How do you get a small helical protein to hold a surface where greasy side chains sit right beside charged ones? Covering hydrocarbon is generally favorable, but stripping water from a carboxylate costs energy unless the binder offers it a partner. That is the problem this site on bacterial mannose-6-phosphate isomerase poses for a 90-residue minibinder, built as two helices joined by a long loop.

The target sequence is: MKKTLFSILLVGICMTGVANAKEKNPILLKQVYKKEELITLDKQKVAGGNGTLHGKFAFTRDMATEDEAIKEIGWMTLNKGESIGVHPHKNNEDTYIIVSGEGVFTDGSGKETVVKAGDVTIARPNQSHGLRNEKDEPLVFLDIIAQNHALKIEK

The starting binder is: SELEYYIEQYEYVMRRLRKLLRLIRRAERELGGGGPGEEDEEEDDNYNPADEANENAAQRRRRIAYYARHANESIEALATLAEIIAALLA

Here is the predicted structure of the unmutated complex.
């Protein structure tokens, strides 16, 4: 009874004015993830690569819902000789923003490009990518994964 | 309307909380001696089970605590949303 009454009341009341109310300051989920709150998740031999991908995440895609286009944001480090193997992205996009160090990015054609601080890479749906560090300096980059399948379905 | 907006937010946070609770249960089963690489991935997502395959018990406990912290934040948000919704219905 409570759920049914609640749902009926919500639909009837809200249908005519919803667009004007959305700018209230919502108290839903936090908007600032302090460096000290990031979770360390180290991953071994990612996509057949070498060594460890050292990750510190604000949030991870395992907890994301279809309501969120941005599925994952984290700080990644590859030390000398470590890599993410070449792998495809099917239903999402994966962006690397290089913060420091130097890496070798492998694209979907197998072409390798040296990437340095300030460079941005992306794997679009149906593209592949990999990243490796051959230098002594750690390769530090931001990883951002986005997925837009829920919005595509509505169209 | 304001009411429909906050109800939509309530349902969004509920979906997050349900996911977090499933993740906690899965991770707790894995502490009980379940194999690495549990086969609990979503279809059509680029989920990579190797991402969790080599996690030791201490790392898994940290991940469970991480999920629990987010679940508590979701619970607090739901309580606030429920108060707002109740006020708008009055």
């Amino acid at each position: 009874m409570k759920k049914t009454l609640f749902s009926i009341l919500l639909v009837g009341i809200c249908m005519t004015g919803v667009a004007n109310a959305k700018e209230k300051n919502p108290i839903l989920l936090k908007q600032v993830y302090k460096k000290e709150e990031l979770i360390t998740l180290d991953k071994q031999k990612v996509a057949g690569g070498n060594g460890t991908l050292h990750g510190k995440f604000a949030f991870t895609r395992d907890m994301a819902t279809e309501d969120e286009a941005i599925k994952e944001i984290g700080w990644m480090t590859l030390n000398k000789g470590e890599s993410i193997g070449v792998h495809p992205h099917k239903n999402n996009e994966d962006t690397y923003i290089i913060v420091s160090g130097e890496g070798v990015f492998t694209d979907g054609s197998g072409k390798e490009t040296v990437v340095k601080a300030g460079d941005v890479t992306i794997a679009r749906p149906n593209q592949s990518h990999g990243l490796r560090n051959e230098k002594d300096e750690p390769l530090v980059f931001l990883d951002i994964i986005a997925q837009n399948h829920a919005l595509k379905i509505e169209k | 309307s304001e009411l429909e907006y906050y109800i939509e937010q309530y349902e969004y946070v509920m979906r997050r909380l349900r996911k977090l609770l499933r993740l906690i249960r899965r991770a707790e089963r894995e502490l009980g001696g379940g194999g690495p690489g549990e086969e609990d991935e979503e279809e059509d997502d680029n989920y990579n089970p190797a991402d969790e395959a080599n996690e030791n018990a201490a790392q898994r406990r940290r991940r469970i605590a991480y999920y629990a912290r987010h679940a508590n934040e979701s619970i607090e948000a739901l309580a606030t949303l429920a108060e707002i919704i109740a006020a708008l219905l009055a």

Every structure and every effect on binding here comes from a computational model's assessment of the interface, not from measurement.

At the start, the binder's first helix runs past target L28, L29 and the stretch from D62 to E68, while its second helix meets target L28, K30, I39, D62 and M63. Swaps always refer to binder positions. Each variant is built on and compared with the current lead, which is initially the starting binder.

The first variant is E4I/R15Y, both in helix 1. Binder E4 has no stable target partner, while R15 forms a salt bridge with target D67. Carrying E4I/R15Y, the binder is predicted to interact more weakly than the current lead, so both swaps are dropped. The model cannot place this variant reliably. Losing the charge pair is a plausible cause, although the two swaps aren't separated.

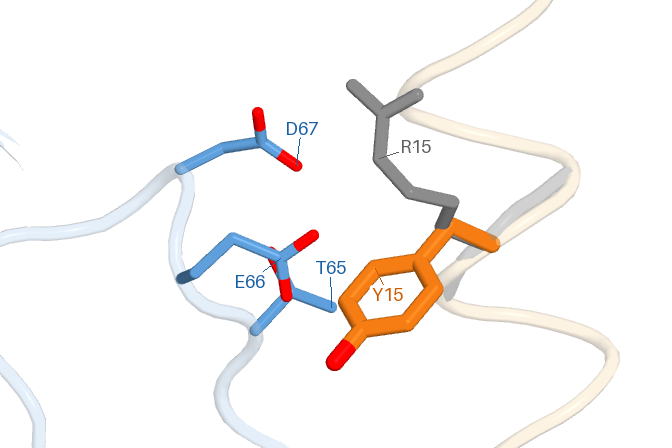
R15Y overlaid on the earlier pose near target T65, E66 and D67, with the old side chain gray, the new one orange and target residues blue. Throughout, dashed lines are the polar contacts of just the one model drawn; a bond that most other predictions lack is treated as absent in the text.

R16Y changes the neighboring arginine, which pairs with target E68. When it is applied, the modelled contact with the target weakens, and R16 stays. There is no trustworthy pose to inspect, but a neutral tyrosine cannot replace an arginine's electrostatic attraction to a carboxylate.

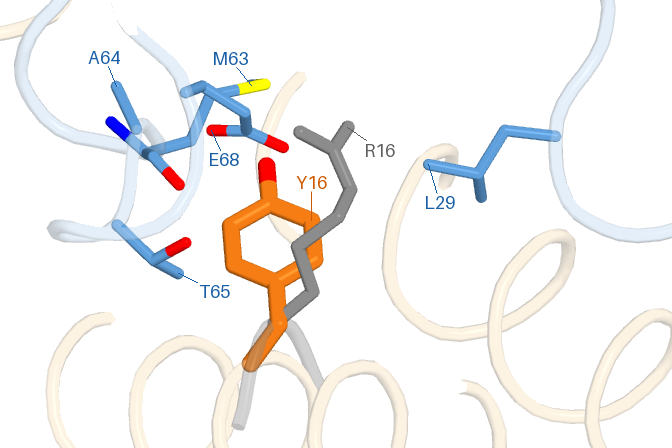
R16Y overlaid on the earlier pose, with target L29, M63, A64, T65 and E68.

R16M puts a flexible, nonpolar chain in place of that same partner of target E68. Here's the takeaway: predicted binding deteriorates sharply, and the swap is discarded. Again the placement is uncertain. Both replacements remove the positive charge, which suggests that it matters in this version of the interface.

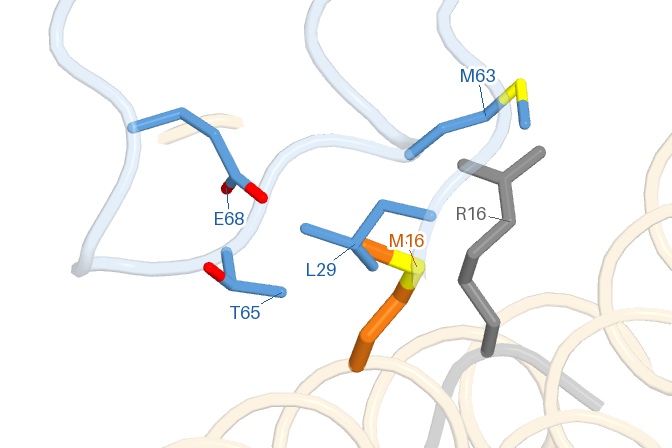
R16M beside target L29, M63, T65 and E68.

Next is K19N/N48V. In helix 1, K19 lies against target M63 and A64 and hydrogen-bonds to the A64 backbone; loop residue N48 just grazes target R61. This variant is expected to be a weaker binder than the current lead and is set aside. No dependable pose emerges. Asparagine may be too short to reproduce lysine's packing and reach, though the loop swap could also contribute.

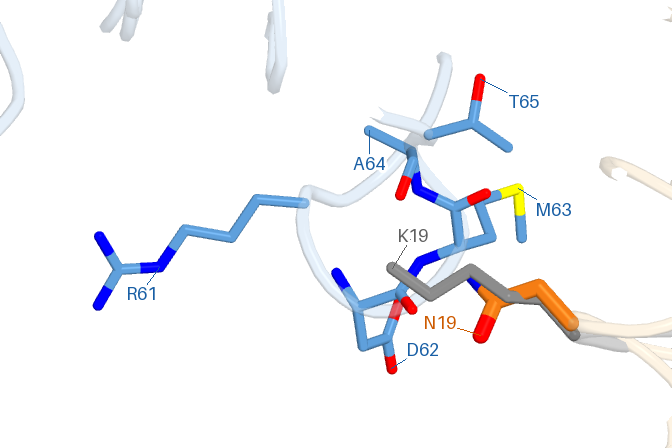
K19N overlaid on the earlier pose, alongside target R61 through T65.

The binder is then altered by L89A, trimming a leucine at the end of helix 2 that only brushes target I13. Its predicted grip stays about as it was, and the lead is unchanged. The alanine finds no lasting contact, the binder shifts, and its N54 gains a hydrogen bond to the backbone of target Q44. The leucine apparently contributes little.

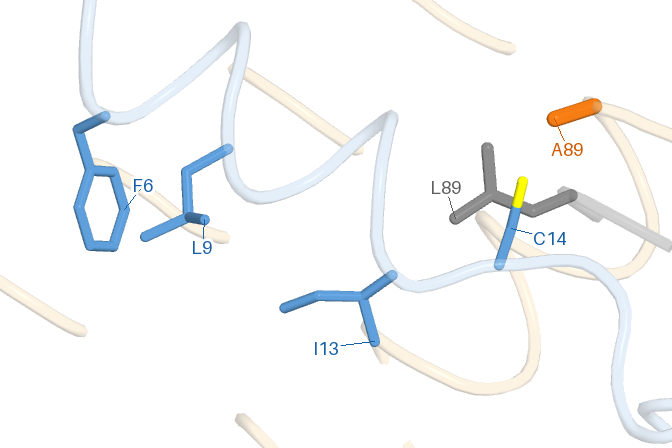
L89A with target F6, L9, I13 and C14.

R15E/N54S reverses the charge that pairs with target D67 and shortens a loop residue resting on target Q44. With these swaps, the computed interaction is weaker than that of the current lead, so neither is kept. The model settles on no reliable arrangement. Repulsion from target D67 is a reasonable guess, and both variants lacking R15 fare worse, but each carries a second swap.

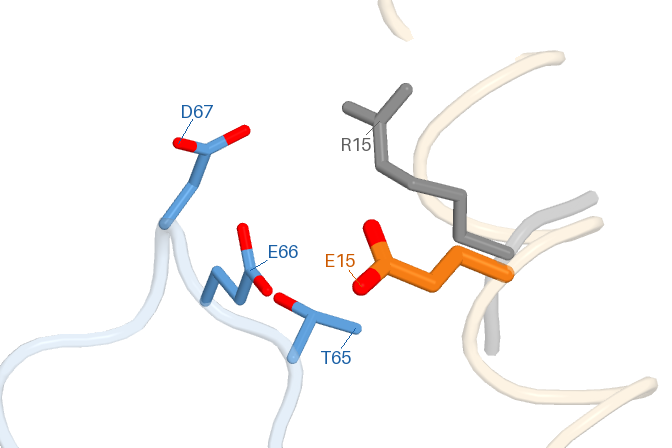
R15E near target T65, E66 and D67.

L89S puts a small polar residue where leucine skims target I13. When it is applied, predicted binding persists essentially unchanged, and the lead keeps L89. The pose moves, and serine has no regular partner. Together with the alanine result, this suggests that the helix tip bears little of the load.

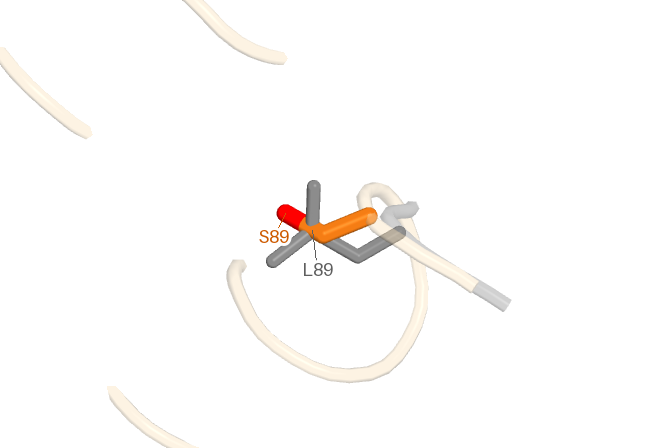
L89S with the old binder overlaid on the new pose and no target residue close enough to draw.

Y66F removes the hydroxyl from a helix 2 ring that sits against target I39 and M63. The takeaway here is that predicted binding improves greatly, making this the current lead. The binder repositions, and F66 keeps both contacts while adding target A58 and F59. Binder H70 also gains a hydrogen bond to the backbone of target A58.

Because this is a single swap, the effect traces to one hydroxyl. Burying that group without a good hydrogen-bond partner is costly, so phenylalanine probably settles into the nonpolar patch more comfortably, bringing the next helical turn into register.

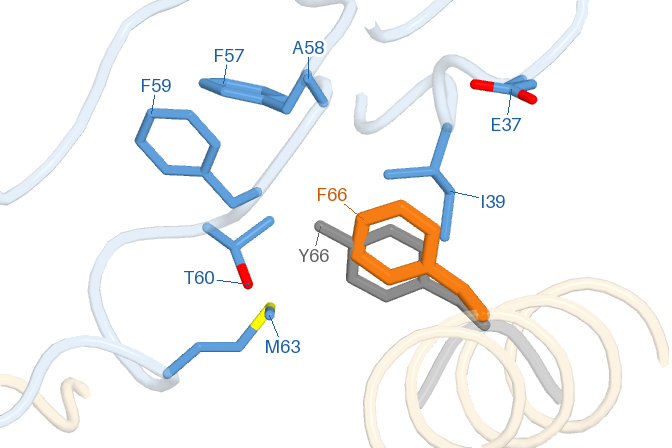
Y66F among target E37, I39, F57, A58, F59, T60 and M63.

L23Y/A87M enlarges a residue in each helix. L23 rests against target D62 and M63, whereas A87 has no consistent contact. The variant is predicted to be a far weaker binder than the current lead and is dropped. It cannot be placed with confidence. I suspect that tyrosine crowds a spot that fits leucine, but an effect of A87M can't be excluded.

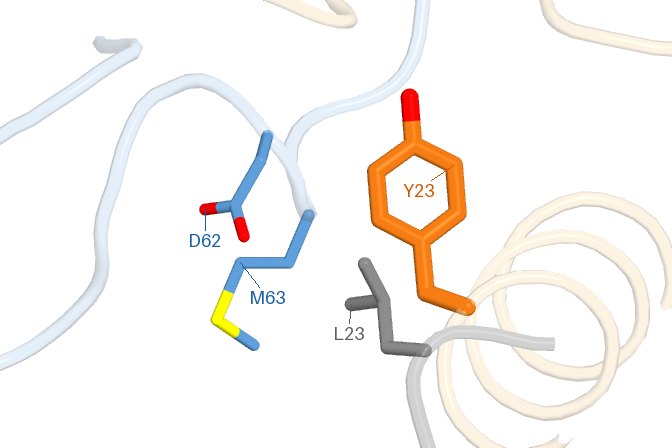
L23Y next to target D62 and M63.

N46E/H70Y alters the loop and helix 2. In the current lead, N46 leans on target R61, while H70 touches target Y33, F59 and M63 and bonds to the A58 backbone. The modelled grip is greatly loosened, so both original residues stay.

E46 has no stable partner. Y70 keeps the backbone bond but loses target F59, and in the shifted pose binder F66 loses target A58. A new bond from binder R69 to the backbone of target E37 evidently doesn't compensate. The larger ring may disturb the packing around F66, though the loop swap may share the blame.

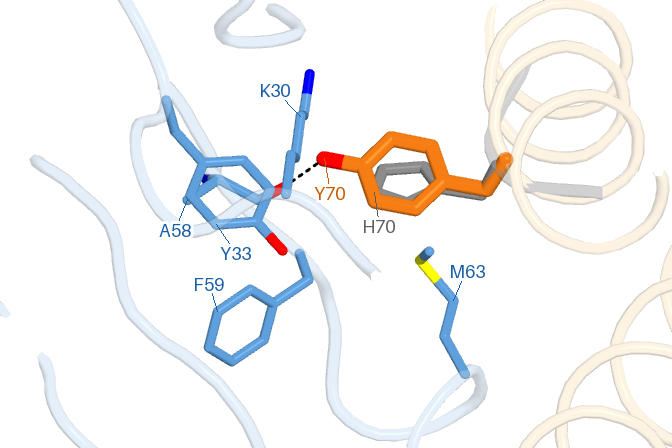
H70Y with the old binder overlaid on the new pose, near target K30, Y33, A58, F59 and M63.

E52F replaces a loop glutamate that sits close to another negative charge, target D62. Carrying it, the binder forms a stronger predicted interaction, and this becomes the current lead. F52 itself only grazes target D62, but the pose adjusts so that binder Y47 lies against that aspartate and binder Y10 meets target T4 and I8. With so little direct contact from the new ring, relief of charge repulsion seems the likelier explanation.

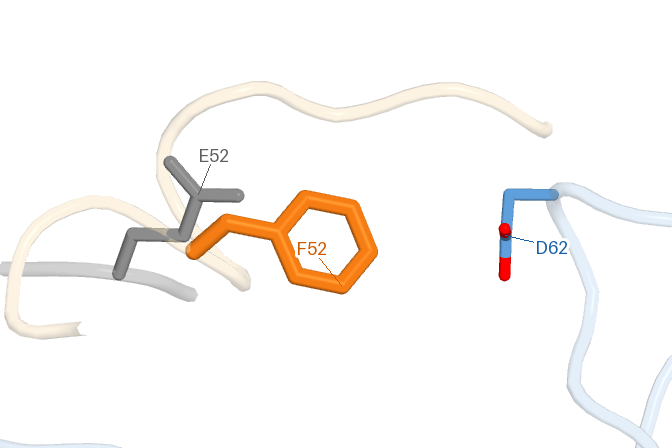
E52F beside target D62.

G37S adds a side chain to a loop glycine with no regular target contact. With it applied, binding is expected to stay much the same, and it isn't adopted. Serine finds no partner either. Binder A82 and E83 lose their contacts with target V11 and M15, respectively, hinting that those contacts are worth little.

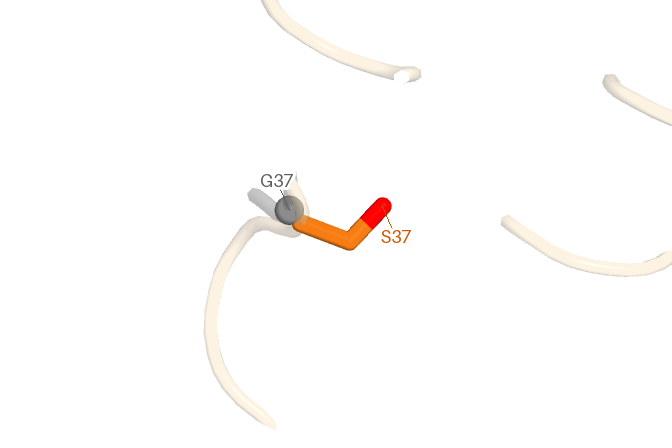
G37S, with no target residue near enough to show.

E83N shortens and neutralizes a helix 2 residue lying against target M15. The upshot is that computed binding holds steady, so the lead stands. N83 makes no persistent contact, and binder Y10 and I85 come away from target T4 and I8. Packing against this N-terminal stretch of the target again looks dispensable.

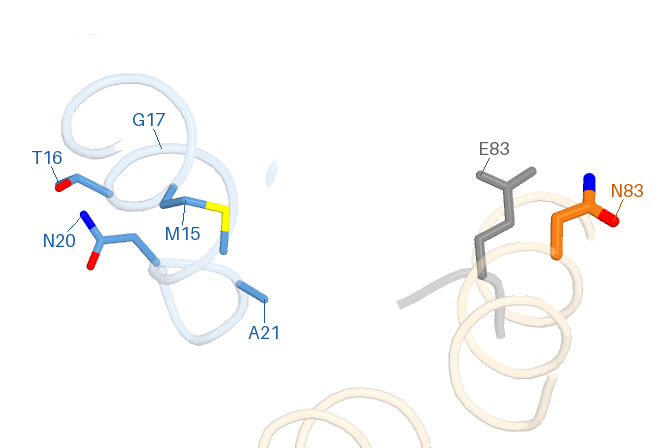
E83N near target M15, T16, G17, N20 and A21.

F52Y/R63S changes two light contacts: loop residue F52 brushes target D62, and R63 in helix 2 brushes target I39. This variant is modelled as a much weaker binder than the current lead and goes no further.

Y52 actually packs against target D62 and hydrogen-bonds to it, S63 skims target I39 and L41, and binder N46 bonds to the backbone of target A64. Meanwhile, binder Y47, A82 and E83 lose their packing on target D62, V11 and M15. These contacts don't readily explain so large a drop, and neither swap is tested alone. More hydrogen bonds need not mean a better interface.

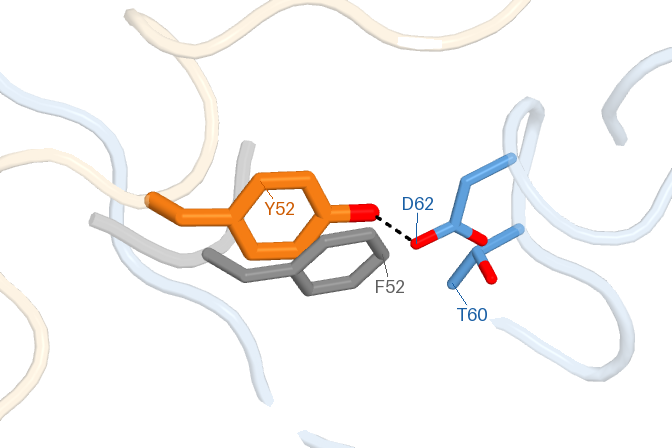
F52Y with target T60 and D62.

The binder is next altered by Q9F/D45E. Q9 in helix 1 touches target L28 in the starting pose but has no steady partner in the current lead, and loop residue D45 only just reaches target N91. The predicted grip is tightened, and both swaps join the lead.

F9 lies on target L28 and L29, and E45 hydrogen-bonds to target Q147. Binder K19 and T80 gain packing on target T65 and P26, and binder N46 bonds to target R61. Two salt bridges disappear, from binder R16 to target E68 and from binder D51 to target R61. Covering two leucines with a ring and giving a carboxylate longer reach both make chemical sense, but the credit can't be divided.

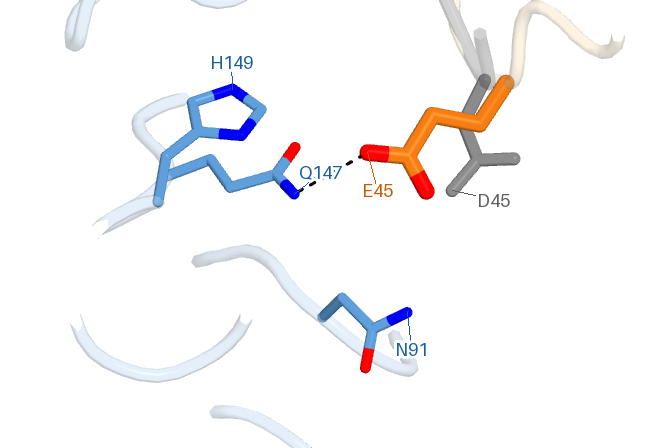
D45E near target N91, Q147 and H149.

G37S is now tried on this lead, where the glycine still has no stable target contact. Carrying it, the binder forms a predicted interaction that roughly matches the current lead's, and glycine stays. Serine again engages nothing, consistent with this part of the loop lying outside the interface.

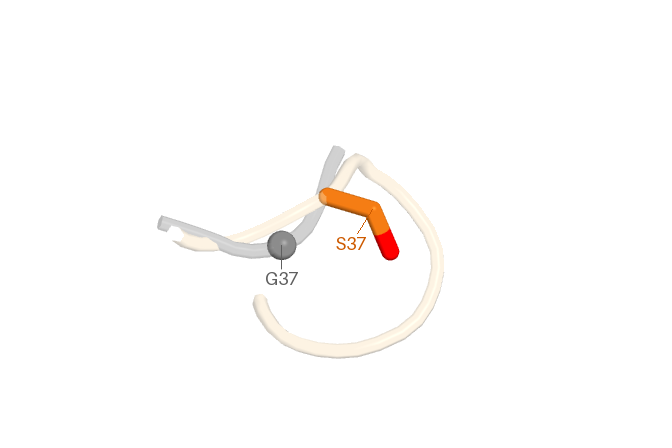
G37S, again without a target residue close enough to draw.

L78F enlarges a helix 2 leucine that makes no sustained contact with the target. When it is applied, binding is expected to weaken, so L78 is retained. F78 doesn't engage the target either. Binder E73 gains a hydrogen bond to target Y33 but loses its packing on target L29 and its bond to the K30 backbone, while binder T80 leaves target P26. The extra bulk may act indirectly, changing how the helix sits.

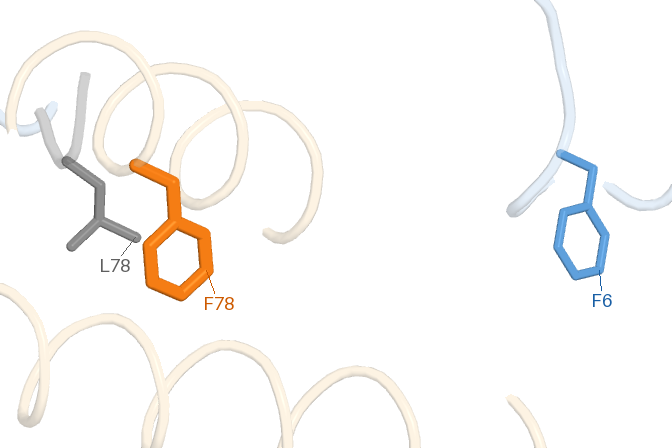
L78F with target F6.

The best design overall carries Q9F/D45E/E52F/Y66F. It has a confidently modelled interface and is predicted to bind far better than the starting binder.

Its sequence is: SELEYYIEFYEYVMRRLRKLLRLIRRAERELGGGGPGEEDEEEDENYNPADFANENAAQRRRRIAFYARHANESIEALATLAEIIAALLA

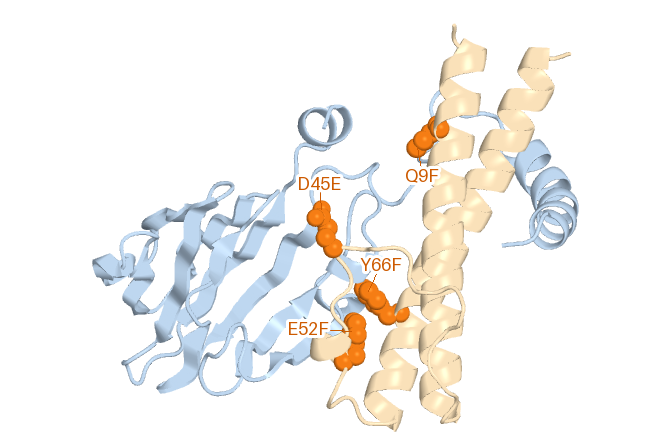
The whole final complex, with the target pale blue, the binder pale orange and side chains that differ from the start as orange spheres.

So what does this target want? The predictions favor a close-fitting cluster around target M63, supplied by binder K19, L20, L23, F66, Y67 and H70. The clearest preference is at binder position 66, for phenylalanine over tyrosine against target I39, A58 and F59. A second nonpolar patch, target P26, L28 and L29, is covered by binder F9, E73, A77, T80 and L81.

Around those patches, the predictions favor long, positive side chains on helix 1, with R15 pairing with target D67 and K19 reaching the backbone of target D62 and A64. Binder R16 resists replacement in the starting design, although its salt bridge is absent from the final one. In the loop, position 52 does better as phenylalanine than as an acid near target D62, and the ring ends up against target L41. Binder E45, N46 and D51 supply polar partners for target Q147, R61 and K43.

The predictions argue against removing the helix 1 charges at 15, 16 and 19 or adding bulk at 78. Tyrosine at binder positions 23, 52 or 70 is also suspect, though there, as at 15 and 19, the evidence comes only from paired swaps. The swaps tried at 37, 83 and 89 make little predicted difference.